Designing a nanobody against Rheinheimera ferrous iron transport protein A

This site on ferrous iron transport protein A from Rheinheimera poses a mixed chemical problem. A strand edge offers backbone hydrogen bonds, hydrophobic side chains lie beside it, and charged residues border both. A binder must cover the nonpolar surface while compensating the polar groups for the water they lose.

The target sequence: MKTLWDMPRGQTAEIAAITQTLPQQIQQRLFEMGFEPGRALTCVQRGPFSGPVVVTVADCVYSLEQAIAREIHIRSS

The starting nanobody (VHH): QWQLVESGGGLVQAGGSLRLSCTASGFTSTPRIMGWYRQTAGNEREWVALINDGLEAAYADSVKGRFTISRDNAKNTVYLQMNSLKPEDTAVYYCTALVRIPGLGIDRVYWGQGTPVTVSS

Backbone model:
């Protein structure tokens, strides 16, 4: 299953799921920020420093480290 | 009310130099990463150079050896020295600041209004 960590720059995808391996508090905070199943996201950039991925979600821009981004599953829109 | 104030852009001939600066204020914590993206007409924004609060810098391949990023943590200011400029460096340059969201491996990304740079041949 493809994850947010695997998104190439410029691609738009839809969030399929957030895995249960993340602590429940982190899952809830991600949901509140707009990271929820069915939400569209766009990869703006792949960054340095061991791999942040920069995405637009719900009109905000976030940079996610690999440990979080690999736990957000996506599907092609 | 956060603010990113960019300066230093303008018109320069190919082979010339410009120095961009950007000062961050009003953020709840010091940005973990600051730097620059750029955007040409009709294209997506692309990163140019980023520097963390430990002063480790990273550059896009297209600017390595020509651009130098530096950061003054006491002033929350980032600088981009752009040397050996080429017409393809023509773009609007956006200051960016990445501010860590506590307890998450996520930064909120903020953008300045952009400063135009034109490199004539």
């Amino acid at each position: 299953m493809k994850t947010l960590w695997d998104m190439p720059r410029g691609q738009t995808a839809e969030i399929a799921a957030i895995t249960q391996t993340l602590p429940q508090q982190i899952q809830q905070r991600l949901f509140e920020m707009g990271f929820e199943p069915g939400r569209a996201l766009t990869c703006v950039q792949r960054g340095p420093f061991s791999g942040p991925v920069v995405v637009t979600v719900a009109d905000c821009v976030y940079s996610l480290e690999q440990a979080i981004a690999r736990e957000i599953h996506i599907r092609s829109s | 009310q956060w603010q990113l104030v960019e300066s230093g852009g303008g018109l320069v001939q190919a082979g010339g130099s410009l120095r961009l600066s950007c000062t961050a204020s009003g953020f709840t914590s010091t940005p973990r990463i600051m730097g620059w993206y750029r955007q040409t007409a009709g294209n997506e924004r692309e990163w140019v150079a980023l520097i963390n609060d430990g002063l480790e810098a990273a550059y896009a391949d297209s600017v390595k050896g020509r651009f130098t990023i530096s950061r003054d943590n006491a002033k929350n200011t980032v600088y981009l020295q752009m040397n050996s400029l080429k017409p393809e460096d023509t773009a609007v340059y956006y200051c960016t600041a990445l501010v860590r969201i506590p307890g998450l491996g996520i930064d909120r990304v903020y953008w300045g209004q952009g400063t135009p740079v034109t490199v004539s041949s």

Nothing here is measured: every structure and every effect on binding is a model's prediction. Residues are numbered sequentially along each chain, not by an antibody scheme.

Initially, the binder's CDR3 runs along the strand edge, with G105, D107 and V109 pairing backbone to backbone with target E65, S63 and V61. Binder I101, L104 and I106 cover the patch around target M33, while CDR1, CDR2 and framework residues meet the target loop carrying P48 and F49. Each mutant is made from, and compared with, the reference, meaning the best design so far.

1. The binder with G105R, in CDR3, is a stronger predicted hit than the reference. Arginine keeps glycine's backbone hydrogen bond to target E65, adds a salt bridge to it, and lies against target E65, A67 and I68. Complementary charge and extra packing probably outweigh the lost contact between binder Y37 and target Q45. G105R is carried forward.

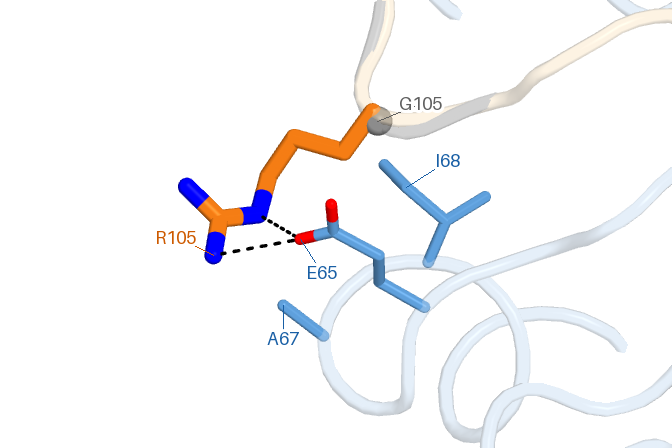
G105R beside target E65, A67 and I68, with the old side chain gray, the new one orange and target residues blue. Dashes in these pictures mark polar contacts in a single prediction; some don't hold up in repeat predictions, and the text doesn't count them.

2. Set against the reference, the CDR3 mutant R100K is predicted to bind more weakly. Arginine forms a salt bridge with target E65, whereas lysine finds no lasting partner, although binder Y37 regains target Q45. Charge alone seems insufficient, perhaps because arginine reaches farther and donates hydrogen bonds in more directions. R100 stays.

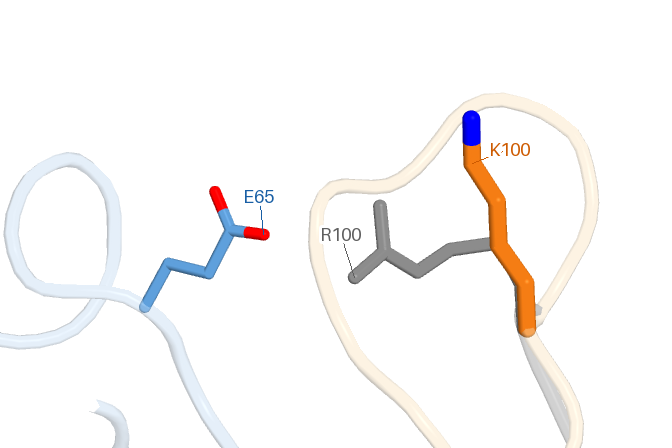
R100K beside target E65.

3. The R32L mutant, altered in CDR1, is expected to lose much of its affinity. The arginine only grazes target E65, yet with leucine the binder cannot be placed reliably on the target. So slight a contact does not explain so large a loss. The reference is unchanged.

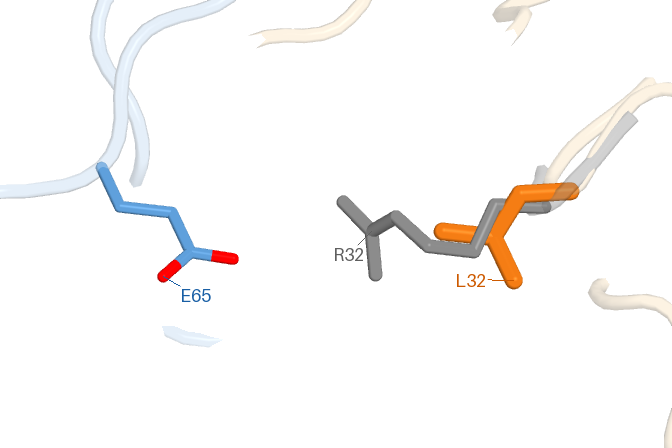
R32L with target E65.

4. For I101W, in CDR3, the predicted binding outlook is strongly negative. Isoleucine nestles against target M33 and Y62, while the tryptophan mutant has no dependable bound arrangement. The indole may be too large or the wrong shape for this space, despite its hydrophobicity. I101 is retained.

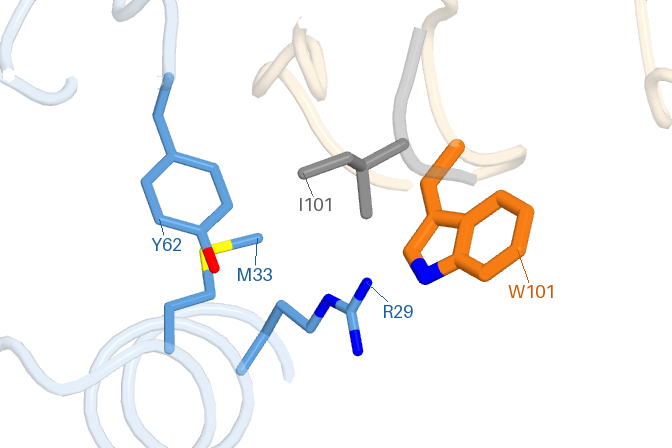
I101W among target R29, M33 and Y62.

5. The binder with R32F in CDR1 and I101L and R108F in CDR3 is a far weaker predicted hit. In the reference, R32 brushes target E65, I101 meets target M33 and Y62, and R108 rests on that same tyrosine. The mutant yields no convincing complex, so the loss cannot be divided among its mutations. None is kept.

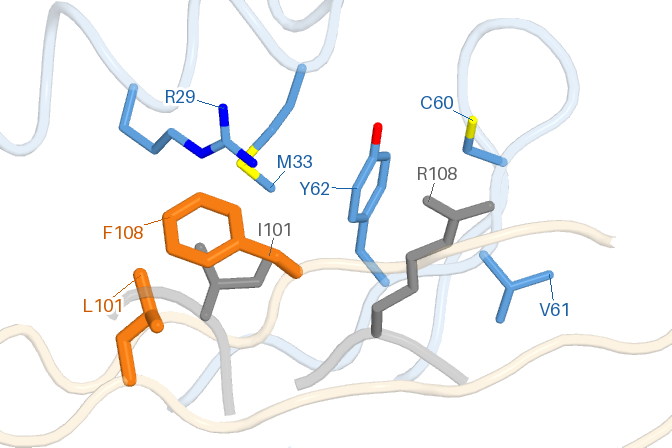
R108F and I101L with target R29, M33, C60, V61 and Y62.

6. Compared with the reference, the CDR3 mutant D107N binds more weakly in the model. Aspartate and asparagine make the same backbone hydrogen bond to target S63, so the contacts leave the result unexplained. The negative charge might help organize this arginine-rich binder loop. D107 stays.

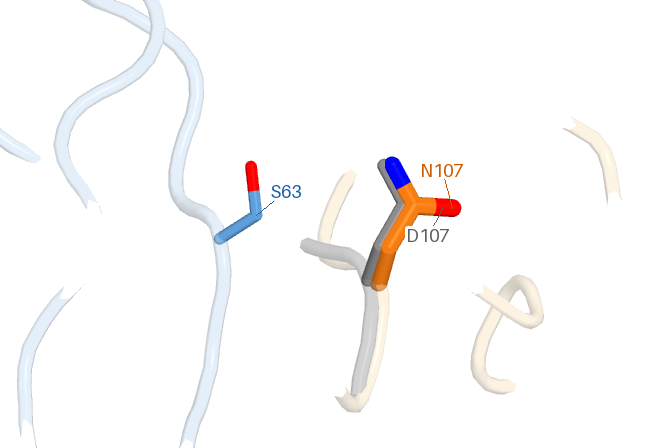
D107N beside target S63.

7. The mutant combining R32K, N52Q and R105W, one in each CDR, is expected to lose affinity. Binder K32 turns a marginal contact with target E65 into a salt bridge, and Q52 settles against target F49, which asparagine only skims. Binder W105 keeps the backbone bond to target E65 and packing with E65 and I68, but gives up the salt bridge and the contact with target A67. Those losses may outweigh the gains, though no mutation is isolated. The reference stands.

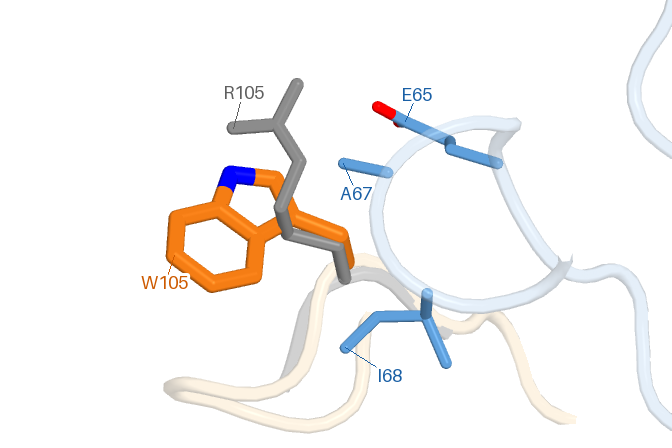
R105W beside target E65, A67 and I68.

8. For L104D, in CDR3, the computed outlook is strongly negative. Leucine lies against target I26, R29 and M33 on a helix, and with aspartate no reliable binding mode emerges. A carboxylate is costly to strip of water, and the nearby target arginine apparently cannot compensate on this largely nonpolar surface. L104 remains.

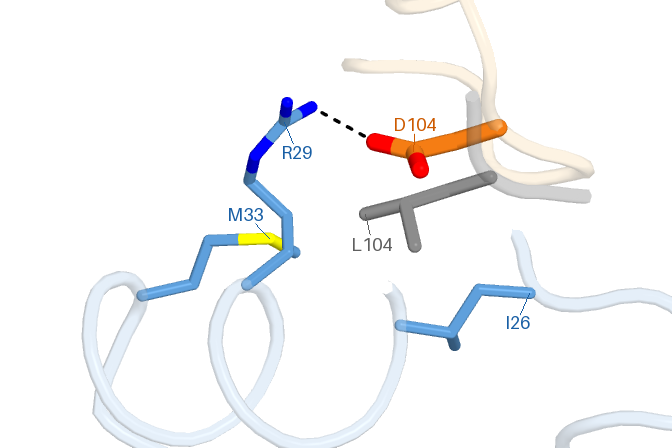
L104D with target I26, R29 and M33.

9. The binder with E56Q in CDR2 and I106T and V109I in CDR3 is a stronger predicted hit. Binder position 56 remains at the fringe of target F49. The smaller T106 keeps target Y62 and L64 but releases M33 and I68. Binder I109 retains its backbone bond and packing with target V61, exchanging target Y62 for V54 and S63. Elsewhere, binder W47 gains a hydrogen bond to the backbone of target R46, and binder L104 reaches target L30. The interface may be seating itself better, but credit belongs to the set, and all three mutations are carried forward.

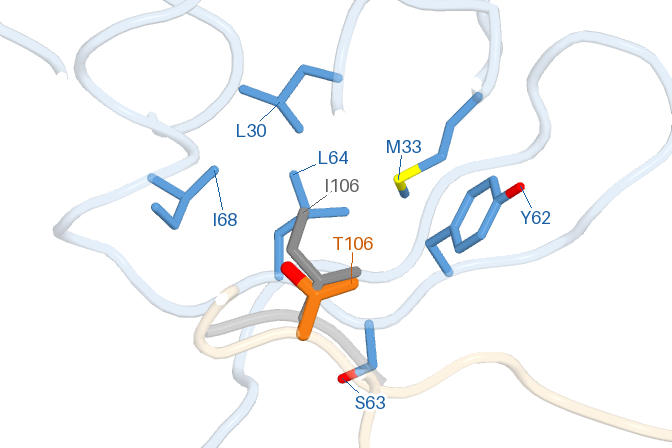
I106T among target L30, M33, Y62, S63, L64 and I68.

10. Made on this new reference, the R100K mutant is predicted to bind far more weakly. The reference still has the salt bridge from R100 to target E65, and with lysine the whole placement becomes uncertain. This again suggests that the geometry of arginine matters beyond its charge. R100 is kept.

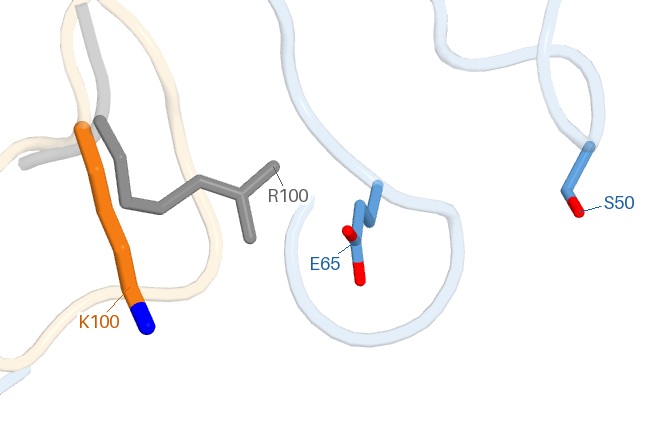
R100K with target S50 and E65.

11. The CDR3 mutant R108Y is expected to suffer a large loss of affinity. Tyrosine preserves arginine's contact with target Y62 and adds target C60, so the contacts alone do not account for the loss. Arginine may offer a cation–π interaction with the target ring, which a neutral aromatic residue cannot replace. R108 stays.

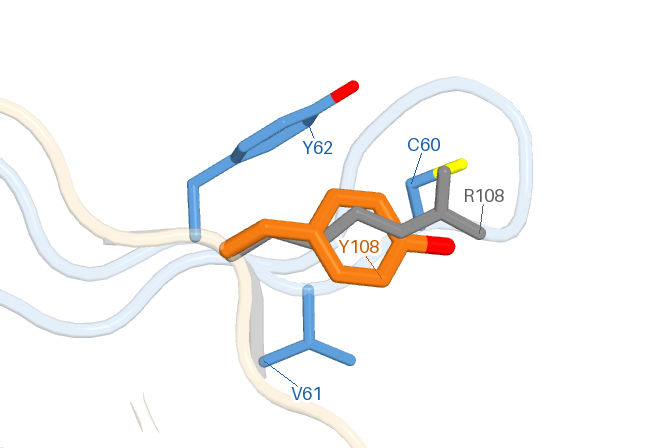
R108Y beside target C60, V61 and Y62.

12. For L98E, near the base of CDR3, the predicted binding outlook is positive. Both side chains make only glancing contact with target S63, while binder framework residue E44 gains a backbone hydrogen bond to target R9. The local contacts offer no clear cause, though a polar residue may suit this edge of the interface better than leucine. L98E joins the reference.

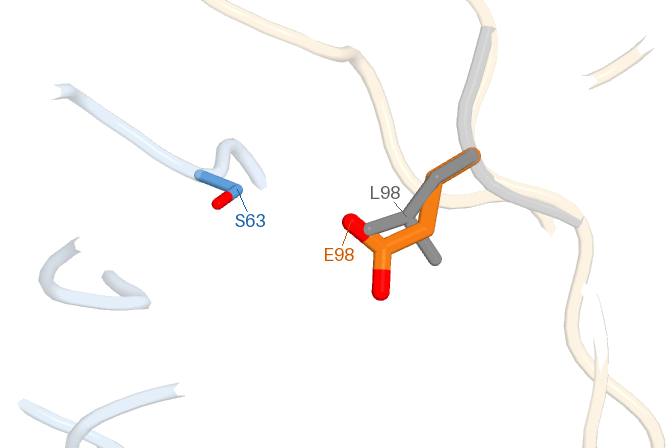
L98E beside target S63.

13. The binder with R32N is a weaker predicted hit. Neither arginine nor asparagine holds a persistent target contact in this background. The preference for arginine may therefore be indirect, through loop shape or overall charge. R32 remains.

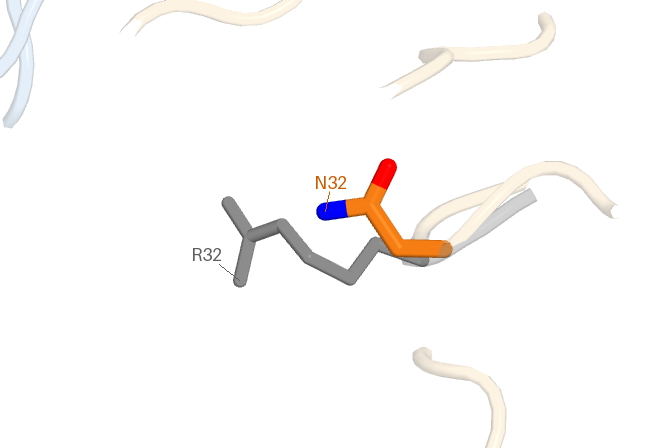
R32N, with no target residue close enough to draw.

14. The CDR1 mutant T28S and the reference are predicted to bind about equally. Neither side chain engages the target consistently, and serine keeps the hydroxyl while dropping a methyl group, which plausibly disturbs little. The reference keeps T28.

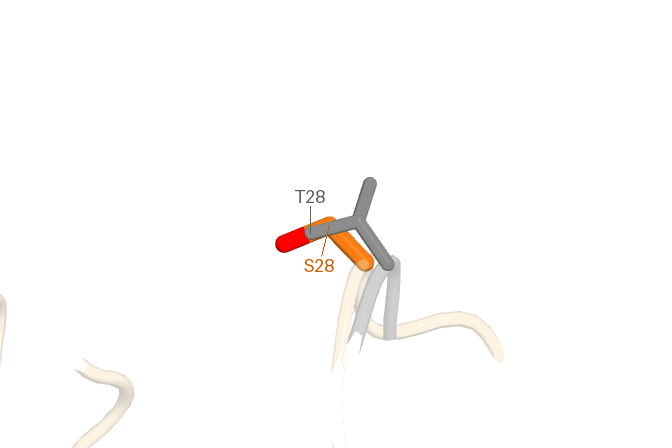
T28S, with no target residue near enough to show.

15. The CDR3 mutant I109F is expected to lose affinity. Phenylalanine maintains the backbone bond to target V61 and packing with V54 and V61, but trades target S63 for Y62. A compact, β-branched side chain favors strand geometry and probably fits here better than a ring. I109 stays.

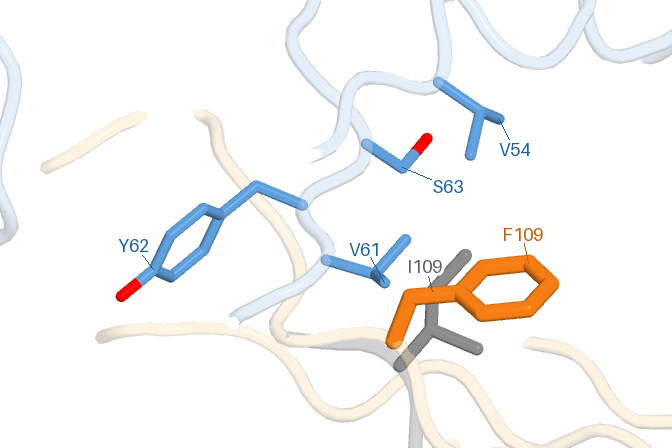
I109F among target V54, V61, Y62 and S63.

16. For E98Q, in CDR3, the computed outlook is roughly neutral. Glutamine skims target S63 as glutamate does, and the bond between binder E44 and target R9 disappears at no evident cost. This suggests that the benefit of L98E owes more to polarity than to charge or to that bond. E98 is retained.

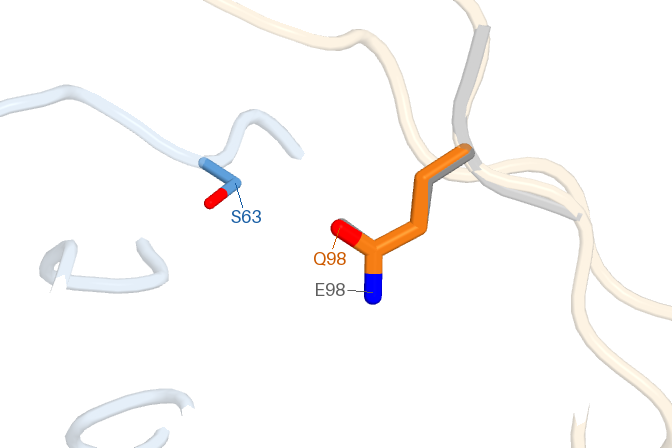
E98Q beside target S63.

The best design overall is mutant 12, carrying E56Q, L98E, G105R, I106T and V109I. It is predicted to bind far better than the starting nanobody, with moderate confidence in the modelled interface.

Its sequence: QWQLVESGGGLVQAGGSLRLSCTASGFTSTPRIMGWYRQTAGNEREWVALINDGLQAAYADSVKGRFTISRDNAKNTVYLQMNSLKPEDTAVYYCTAEVRIPGLRTDRIYWGQGTPVTVSS

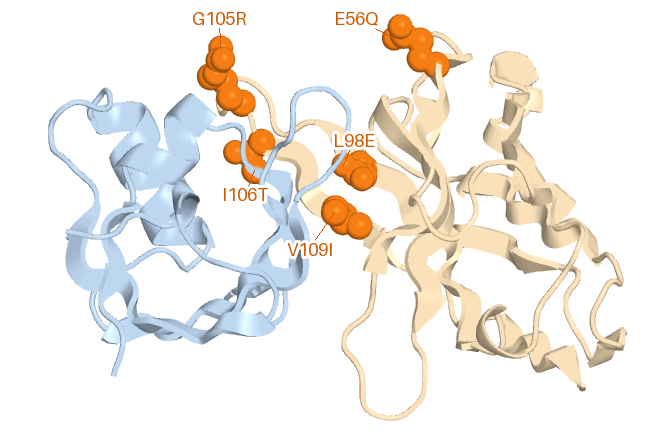
The whole final complex, with the target pale blue, the binder pale orange and side chains that differ from the start as orange spheres.

Against this target, the predictions favor a CDR3 whose backbone at positions 105, 107 and 109 pairs with target E65, S63 and V61. They favor binder arginines at 100 and 105 to engage target E65, and aliphatic side chains at 101 and 104 to cover the patch around target M33. Binder T106 and I109 are favored as part of a set with Q56. Binder I33, W47, L50 and A58 cover target P48 and F49, though no mutant tests them.

The predictions also favor binder R32, D107, R108 and a polar residue at 98, for reasons the contacts leave open. They argue against lysine at binder position 100, a carboxylate at 104, and aromatic rings at 101, 108 or 109.